# Nanobody mutations at the interface with a PemK/MazF family toxin

The target is a bacterial type II toxin-antitoxin system PemK/MazF family toxin: MDKLNFGDIVLLKFPFTDTKTFKKRPALIINDLNDDDVIVCRITSKIYKTPFDVYIDNWEKSGLRLPSVIRVHKLATLEKDMVEIVMGKIHNSLKEKIRTIITKLTD

The starting nanobody, numbered sequentially along its chain, is: EVQLVESGGGLVQPGGSLTLSCAASGFTDRIDLTAWYRQAPGKKRELVAFIAYAGPTNYMDSVKGRFTISRDNAKNSVYLQMNSLRAEDTAVYYCAAFEFVEGSSSWGQGTLVTVSS

Folding the sequences together gives this model.
């Protein structure tokens, strides 16, 4: 599996483990753990405005059809082979906002 | 829901060209991404190319510069132009559509491409 980078937008083969249904939805790569795993967080077209949600203002340039948010607090560790497609990446300006939010998750 | 029908497969000599078509019907305005996959005998299915609703495309490394994915919204169709075909391109080619709101996928039945002398 090629290295996945922070900011990559991917389509997962399976949903996050907190649901019983298999649904294919986009997610953001947070970190490639340099083993068989990656850390991801959810991307959704349901617009949440919590302090942990990041709006993607250029969603179309990131390969998304609808206005979307990154739910930074909805983290999961997954096997890399759960990644079906690397469909795009977020703009670099969003990376700093996400880093700030990740720092705050331990406050 | 979306129904997909592939066409355009066939027998072609190395160096030749084919155009595959993927015609979509149903709720086609909800498709977030359309992709071509292929599966050769005894091999795992692999992603060949995709086109996102917003326009971005991508290709597997071995087909870059030879294959082009495109979309005709008026015909609800996605195409794969395959040029400079090689024996290793022989496979059944599948079209898939992904809908992120529902979290679902739809698949066609496949079209066979054979590249042989």
């Amino acid at each position: 599996m090629d290295k996945l980078n922070f900011g990559d937008i991917v389509l997962l083969k399976f949903p996050f483990t907190d649901t019983k249904t298999f649904k294919k939805r986009p997610a953001l790569i947070i970190n490639d753990l340099n083993d068989d795993d990656v850390i991801v967080c959810r991307i959704t077209s349901k617009i949440y405005k919590t302090p942990f949600d990041v709006y993607i203002d250029n969603w179309e340039k990131s390969g998304l059809r609808l206005p979307s948010v990154i739910r930074v607090h909805k983290l999961a560790t997954l096997e890399k082979d759960m990644v079906e497609i690397v469909m795009g990446k977020i703009h670099n300006s969003l990376k700093e906002k996400i880093r700030t939010i990740i720092t705050k998750l331990t406050d | 829901e979306v129904q997909l029908v592939e066409s355009g497969g066939g027998l072609v000599q190395p160096g030749g060209s084919l155009t595959l078509s993927c015609a979509a019907s149903g709720f086609t305005d909800r498709i977030d991404l359309t992709a071509w996959y292929r599966q050769a005998p005894g091999k795992k299915r692999e992603l060949v190319a995709f086109i996102a609703y917003a326009g971005p495309t991508n290709y597997m490394d071995s087909v870059k510069g030879r294959f082009t994915i495109s979309r005709d919204n008026a015909k609800n169709s996605v195409y794969l132009q395959m040029n400079s075909l090689r024996a290793e391109d022989t496979a059944v080619y599948y079209c898939a559509a992904f809908e992120f709101v529902e979290g679902s996928s739809s698949w066609g039945q496949g079209t066979l491409v054979t590249v042989s002398s």

All structures and binding effects described here are computed, and none has been measured.

## The loops facing target Arg25 and Arg65

The first mutant changes binder tyrosine 53 to histidine and glycine 103 to leucine. Tyr53, in the CDR2 loop, rests against target Arg65, while Gly103, in CDR3, hydrogen-bonds backbone to backbone with target Lys24. Predicted affinity decreases sharply, so the starting design remains the incumbent. His53 keeps its partner and Leu103 meets target Arg25, but the backbone bonds at binder positions 101 and 103 disappear, a plausible cause of the loss.

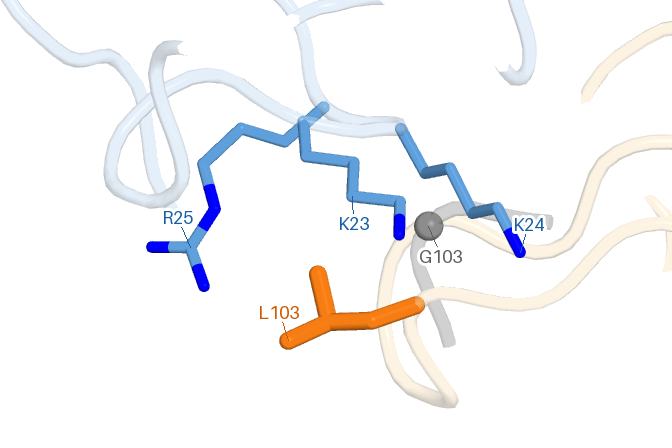
Glycine 103 to leucine near target Lys23, Lys24 and Arg25, with the old side chain gray, the new one orange and target residues blue. In every panel, a dashed line is a polar contact in that particular model; the text follows the consensus of the predictions, so the two can differ.

The next mutant takes leucine 33 to valine in CDR1, and alanine 54 to asparagine and asparagine 58 to leucine in CDR2. Leu33 touches target Ile85 and Met87, Ala54 touches target Glu60, and Asn58 grazes target Val86. It comes out far behind in the prediction. Asn54 bonds to the backbone of target Glu60 and Leu64, and Leu58 reaches target Ile85. These gains are apparently outweighed, as the shorter Val33 loses steady contact and binder Val101 and Gly103 lose their backbone bonds.

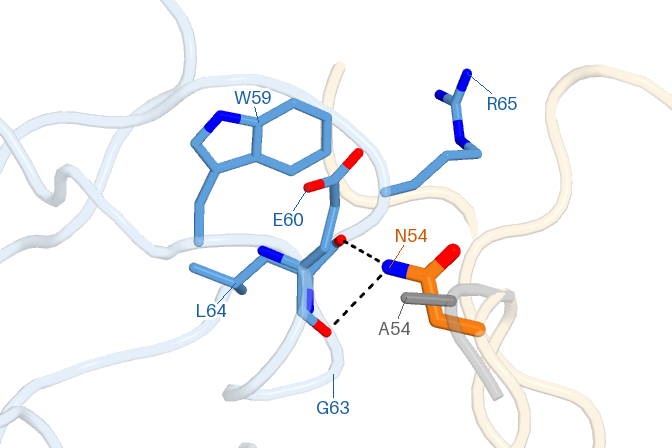
Alanine 54 to asparagine beside target Glu60, Gly63 and Leu64.

Aspartate 29 to glutamate in CDR1 accompanies valine 101 to tyrosine and glycine 103 to glutamate in CDR3. Asp29 skims target Arg65, while Val101 and Gly103 bond through their backbones to target Arg25 and Lys24, respectively. The predicted effect is negative. Tyr101 lies against target Pro26, Thr44, Ser45 and Leu66 and bonds to Ser68, and Glu103 forms a salt bridge with target Arg25. The new side-chain contacts may not repay the lost backbone bonds.

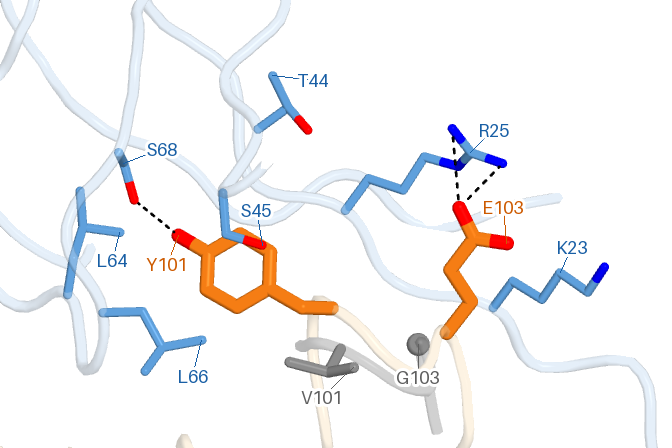
Valine 101 to tyrosine and glycine 103 to glutamate among target Lys23, Arg25, Ser45, Leu66 and Ser68.

## The hydrophobic patch around target Ile85 and Met87

Phenylalanine 50 to leucine in CDR2 is paired with serine 104 to histidine in CDR3. Phe50 covers target Ile85, Val86 and Met87, and Ser104 brushes target Lys24. This mutant is a poorer predicted binder. Leu50 keeps target Ile85 and Met87, His104 finds no steady partner, and the nanobody shifts. Binder Trp107 now reaches target Phe22, but Leu33, Phe98 and Val101 of the binder lose contacts, which may account for the decline.

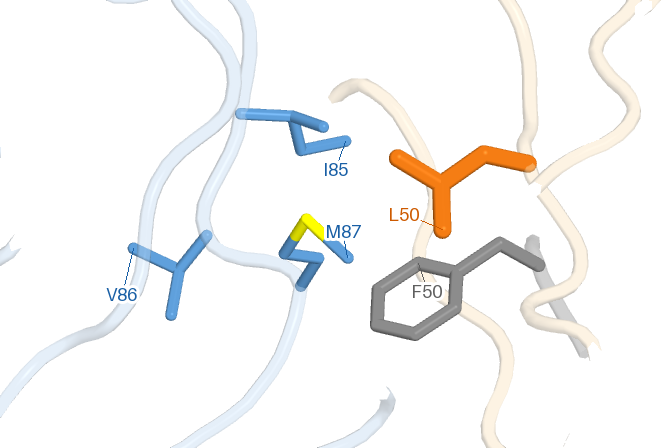
Phenylalanine 50 to leucine over target Ile85, Val86 and Met87.

Another mutant combines tyrosine 53 to aspartate with phenylalanine 100 to isoleucine. Tyr53 contacts target Arg65, and Phe100, in CDR3, sits among target Leu11, Pro26 and Met87 with a backbone bond to Arg25. It is far inferior by the score, and no reliable binding arrangement emerges. Isoleucine may fill the hydrophobic site less well than a flat ring, although the aspartate could also be responsible.

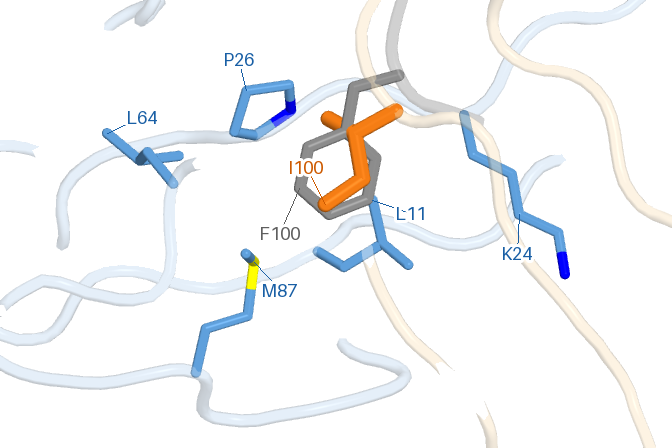
Phenylalanine 100 to isoleucine near target Leu11, Pro26 and Met87.

Glycine 103 to phenylalanine and serine 105 to isoleucine both alter CDR3 beside target Lys24, which Gly103 hydrogen-bonds and Ser105 only grazes. The predicted effect is strongly negative. The complex cannot be modelled with confidence, so crowding by the larger side chains is only a conjecture.

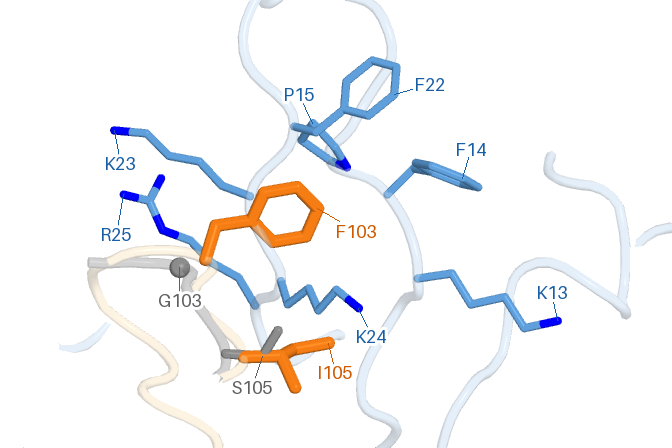
Glycine 103 to phenylalanine and serine 105 to isoleucine, overlaid on the incumbent's pose near target Phe22, Lys23, Lys24 and Arg25.

Arginine 30 to tyrosine and aspartate 32 to tryptophan in CDR1 come with phenylalanine 100 to tryptophan. Arg30 brushes target Arg65, Asp32 forms a salt bridge with it, and Phe100 contacts target Leu11, Pro26 and Met87. Predicted affinity decreases greatly, and the nanobody's placement becomes uncertain. Removing the acid that pairs with Arg65 is probably costly, and the larger ring at position 100 may fit badly.

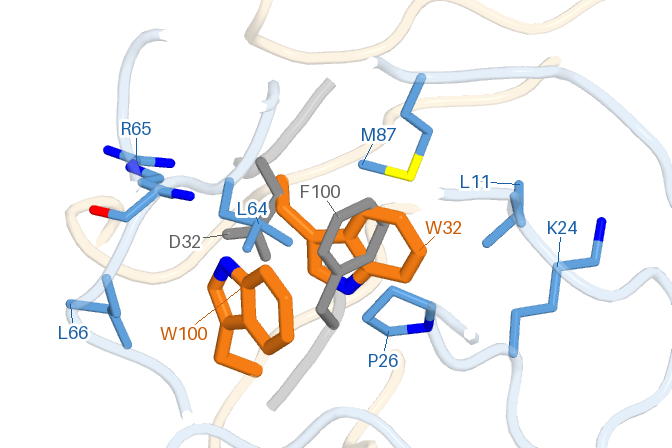
Phenylalanine 100 to tryptophan and aspartate 32 to tryptophan with target Leu11, Pro26, Arg65 and Met87.

Aspartate 29 to glutamate returns with phenylalanine 50 to arginine. Asp29 scarcely reaches target Arg65, whereas Phe50 spans target Ile85 through Met87. The mutant is a much poorer predicted binder, with no dependable model of the complex. Placing a charge against the hydrophobic strand is a likelier cause than lengthening a peripheral acid.

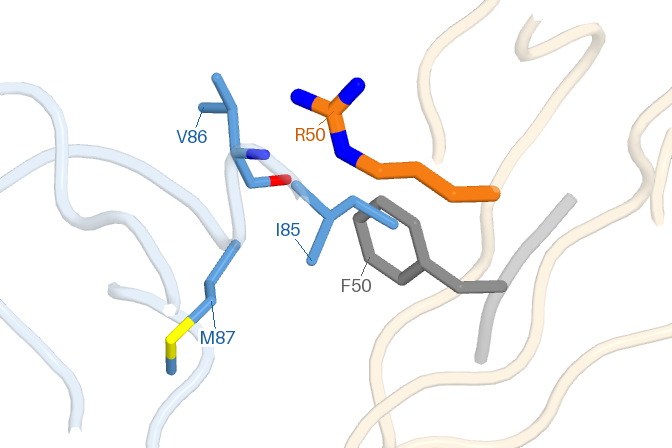
Phenylalanine 50 to arginine beside target Ile85, Val86 and Met87.

Phenylalanine 50 to isoleucine and tyrosine 53 to histidine replace the CDR2 rings lying on that same strand and on target Arg65, respectively. The pair comes out ahead in the prediction and becomes the incumbent. Ile50 contacts target Ile85 and Met87, and His53 stays on target Arg65. Binder Leu33 trades target Ile85 for Leu11, and framework Tyr37 and Leu47 settle against target Glu84. Branched isoleucine may seat this face better than phenylalanine or leucine, though its effect is not isolated.

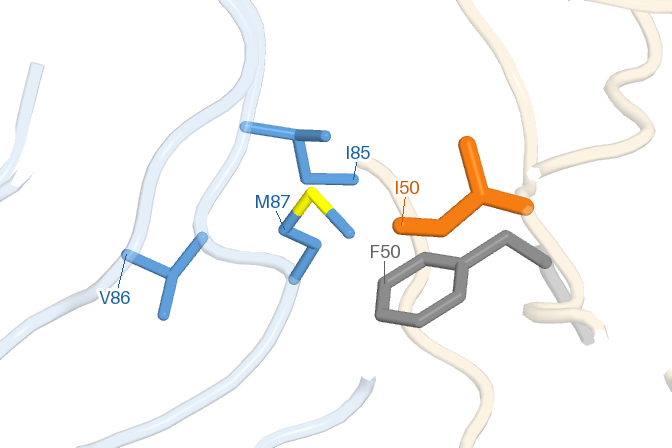
Phenylalanine 50 to isoleucine over target Ile85, Val86 and Met87.

## The surface spanning target Leu11, Lys24 and Arg65

The next mutations are arginine 30 to isoleucine, asparagine 58 to phenylalanine and phenylalanine 98 to glutamine. In the incumbent, the Arg30 backbone bonds to target Arg65, Asn58 touches target Ile85 and bonds to the Val86 backbone, and Phe98 in CDR3 leans on target Lys24. By the score, this mutant is far inferior, and its pose is unresolved. Phenylalanine cannot supply asparagine's side-chain hydrogen bond, and glutamine offers less nonpolar surface than a ring; either could matter.

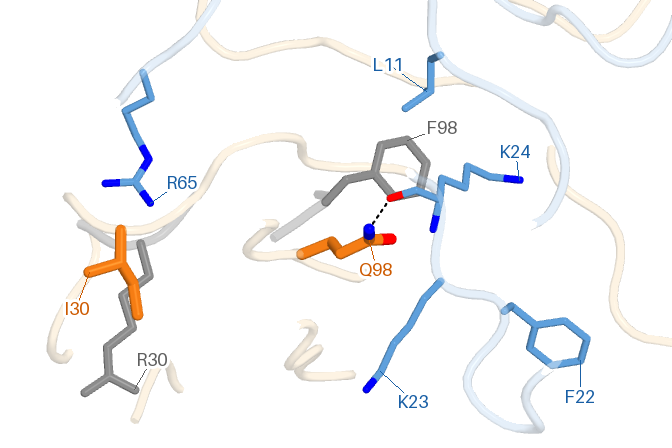
Phenylalanine 98 to glutamine and arginine 30 to isoleucine with target Leu11, Lys24 and Arg65.

Leucine 33 to lysine is tested with phenylalanine 100 to tyrosine. Both original residues touch target Leu11, and Phe100 also meets target Lys24, Pro26 and Met87. Predicted affinity decreases steeply, leaving no trustworthy contacts to inspect. Both mutations bring polar groups to a largely nonpolar site, where shedding their bound water would probably be costly.

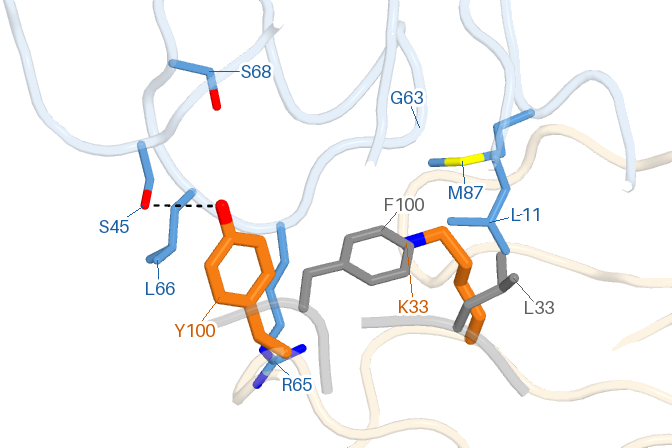
Phenylalanine 100 to tyrosine and leucine 33 to lysine with target Leu11, Arg65, Leu66 and Met87.

In CDR2, histidine 53 to tyrosine joins alanine 54 to arginine, at positions touching target Arg65 and Glu60, respectively. Predicted affinity is essentially unchanged, and the incumbent stays. Tyr53 remains on target Arg65, while Arg54 contacts target Glu60 and Gly63 and bonds to the backbone of Leu64 and Arg65. This edge seems tolerant, but the added bonds bring no evident net benefit.

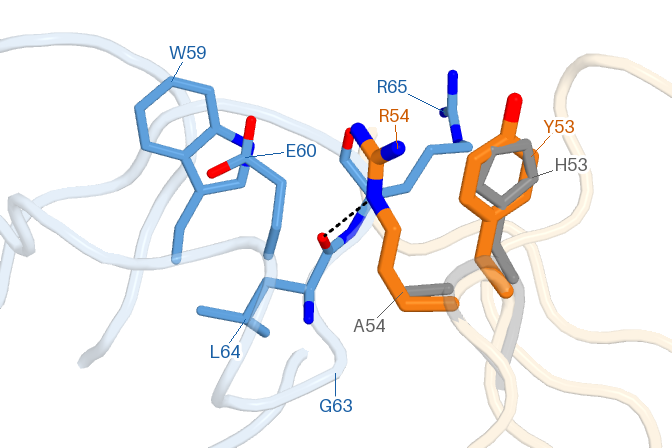
Alanine 54 to arginine and histidine 53 to tyrosine beside target Glu60, Gly63, Leu64 and Arg65.

Isoleucine 31 to glutamine in CDR1 is combined with phenylalanine 100 to glutamine and glycine 103 to tyrosine. Ile31 skims target Arg65, Phe100 occupies its hydrophobic site, and Gly103 now only brushes target Lys23 and Lys24. The prediction puts this mutant far behind, without a credible binding geometry. Loss of the Phe100 ring is the leading suspect, since it makes the most extensive contact of the replaced residues.

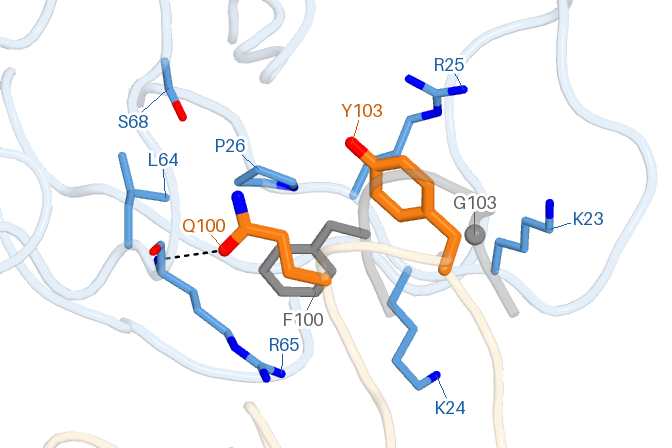
Phenylalanine 100 to glutamine and glycine 103 to tyrosine near target Lys23, Lys24, Arg25 and Pro26.

Alanine 52 to histidine and histidine 53 to glutamate accompany phenylalanine 100 to tyrosine. Ala52 grazes target Gly63, His53 rests on target Arg65, and Phe100 lies among target Leu11, Lys24, Pro26 and Met87. The result is a far poorer predicted binder that cannot be placed reliably. Bulk at position 52 or the added hydroxyl at 100 may interfere, and offering Arg65 another acid does not rescue the combination.

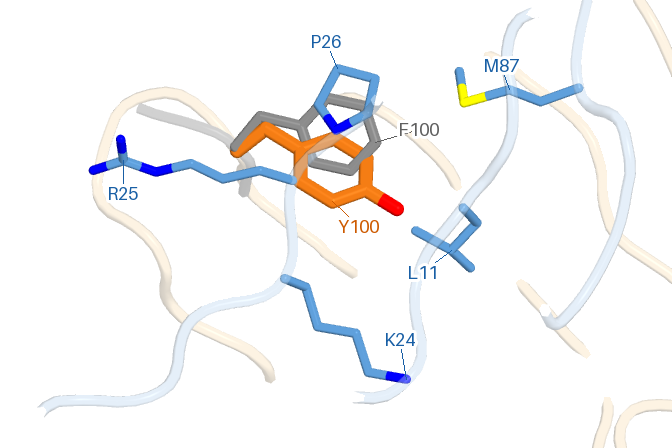
Phenylalanine 100 to tyrosine, overlaid on the incumbent's pose among target Leu11, Lys24, Pro26 and Met87.

## The rim and its adjoining core

Proline 56 to asparagine in CDR2 is paired with serine 105 to glutamate in CDR3. Pro56 lightly touches target Gly63 and Met87, and Ser105 has no steady partner. The mutant is superior by the score, and both mutations are carried forward. Asn56 only skims target Glu60 through Gly63 and Met87, and Glu105 only brushes target Phe22, Lys23 and Lys24. These contacts do not explain the gain, though attraction between the glutamate and the lysines may contribute.

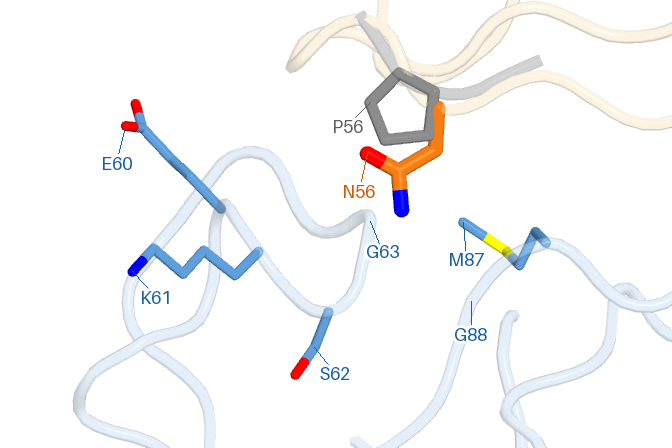
Proline 56 to asparagine near target Glu60, Lys61, Ser62, Gly63 and Met87.

The following mutant changes aspartate 29 to glutamate, glutamate 99 to aspartate and glycine 103 to leucine. Asp29 grazes target Arg65, Glu99 in CDR3 lacks steady contact, and Gly103 just reaches target Lys23 and Arg25. Predicted affinity increases, making this the incumbent. Both acids lie at the fringe of target Arg65, and Leu103 nestles against target Phe16 and Lys23, although binder Phe100 loses its backbone bond to target Arg25. The same leucine appeared in the first mutant, which fell far behind. It may be more affordable here because Gly103 no longer has a backbone bond to give up, but the accompanying mutations also differ.

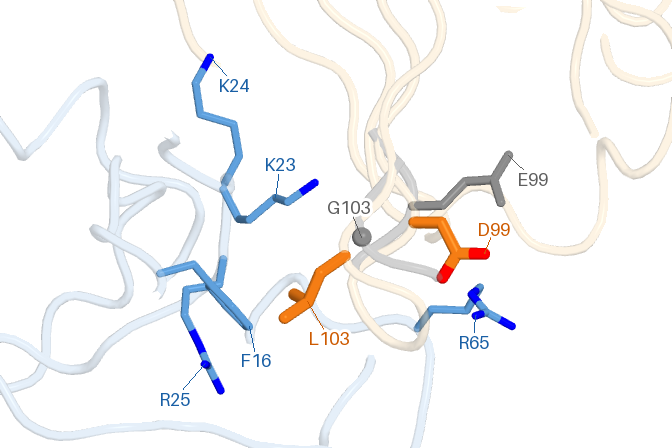
Glycine 103 to leucine and glutamate 99 to aspartate with target Phe16, Lys23 and Arg65.

Isoleucine 50 to phenylalanine and histidine 53 to tyrosine restore the starting residues at these positions. Ile50 touches target Ile85 and Met87, and His53 touches target Arg65. The predicted effect is large and negative. The restored rings keep those partners, and binder Asn56 and Glu105 even gain polar contacts. However, binder Leu33 leaves target Leu11, Tyr37 loses its bond to target Lys24, and Ala52 leaves target Gly63. Since Tyr53 was tolerated alongside Arg54, the bulkier Phe50 is the likelier source of disturbance.

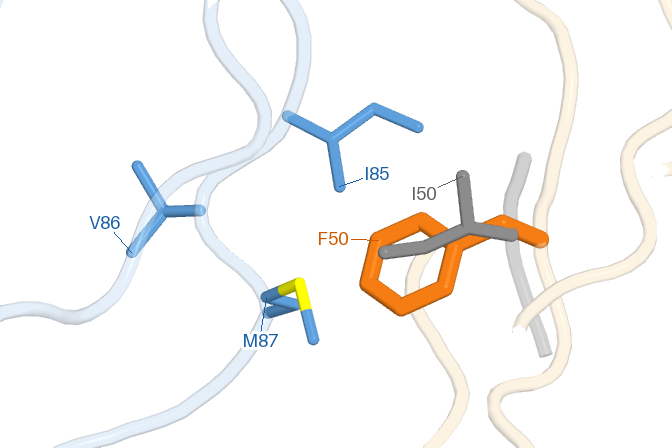
Isoleucine 50 to phenylalanine over target Ile85, Val86 and Met87.

Isoleucine 31 to arginine, tyrosine 59 to phenylalanine and aspartate 99 to asparagine are introduced together. Ile31 and Asp99 brush target Arg65, and Tyr59 in CDR2 brushes target Ile85. This mutant comes out far behind in the prediction. The new residues make little or no contact, but binder Arg30 loses its backbone bond to target Arg65 and brings its own positive charge close, while binder Asp32 no longer packs there. Adding a base and removing an acid probably makes the surroundings too positive for Arg65.

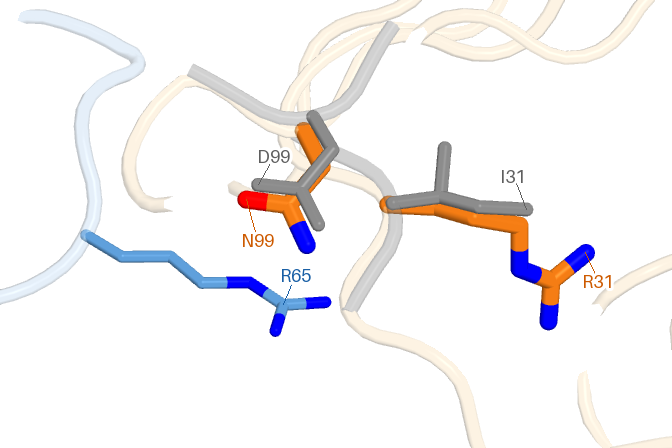
Isoleucine 31 to arginine and aspartate 99 to asparagine around target Arg65.

Glutamate 29 to lysine comes with phenylalanine 100 to arginine and leucine 103 to asparagine. Glu29 skims target Arg65, Phe100 contacts target Leu11, Lys24, Arg25, Pro26 and Met87, and Leu103 touches target Phe16 and Lys23. Predicted affinity decreases heavily, and no convincing complex is found. The mutations plausibly sacrifice hydrophobic packing while directing positive charge at an already basic surface.

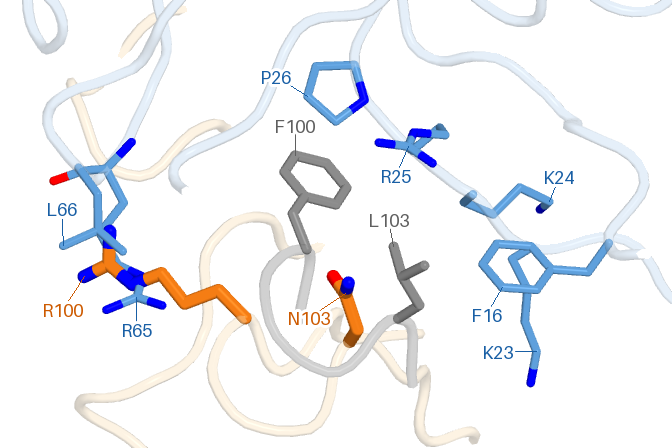
Phenylalanine 100 to arginine and leucine 103 to asparagine, overlaid on the incumbent's pose near target Phe16, Lys23, Arg25 and Pro26.

## The interface as a whole

The best design carries Glu29, Ile50, His53, Asn56, Asp99, Leu103 and Glu105. It is a far better predicted binder than the starting nanobody, and its interface is modelled with confidence.

Its sequence is: EVQLVESGGGLVQPGGSLTLSCAASGFTERIDLTAWYRQAPGKKRELVAIIAHAGNTNYMDSVKGRFTISRDNAKNSVYLQMNSLRAEDTAVYYCAAFDFVELSESWGQGTLVTVSS

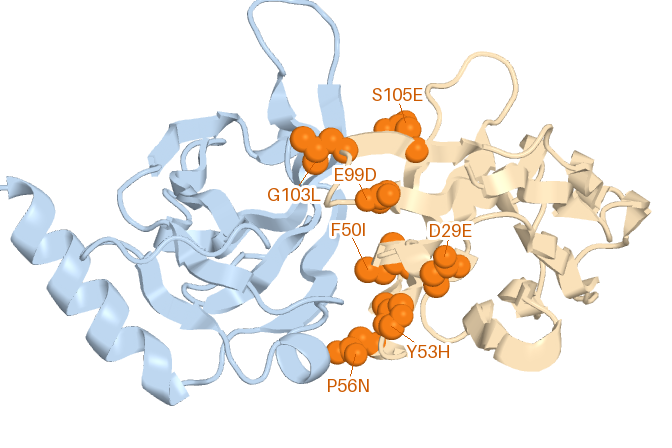
The whole final complex, with the target pale blue, the binder pale orange and side chains that differ from the start as orange spheres.

The predictions favor a hydrophobic centre over target Leu11, Pro26, Ile85 and Met87, supplied by binder Phe100, Leu33, Leu47 and Ile50. Every mutant replacing Phe100 falls far behind, though each also carries other mutations. At position 50, isoleucine paired with His53 is preferred to the original aromatic pair. Binder Phe98 extends the packing to target Lys24, and Leu103, in a suitable background, extends it to target Phe16 and Lys23.

Around this centre, the favored designs keep specific polar partners: binder Asp32 and the Arg30 backbone for target Arg65, Tyr37 for target Lys24 and Glu84, and Asn58 for the target Val86 backbone. Acids at binder positions 29, 99 and 105 appear to suit the basic rim, while position 53 fares better in mutants with a ring than in those with an acid. The predictions argue against charged or polar groups in the hydrophobic centre, extra positive charge where CDR1 and CDR3 approach target Arg65, and new contacts gained by displacing established ones.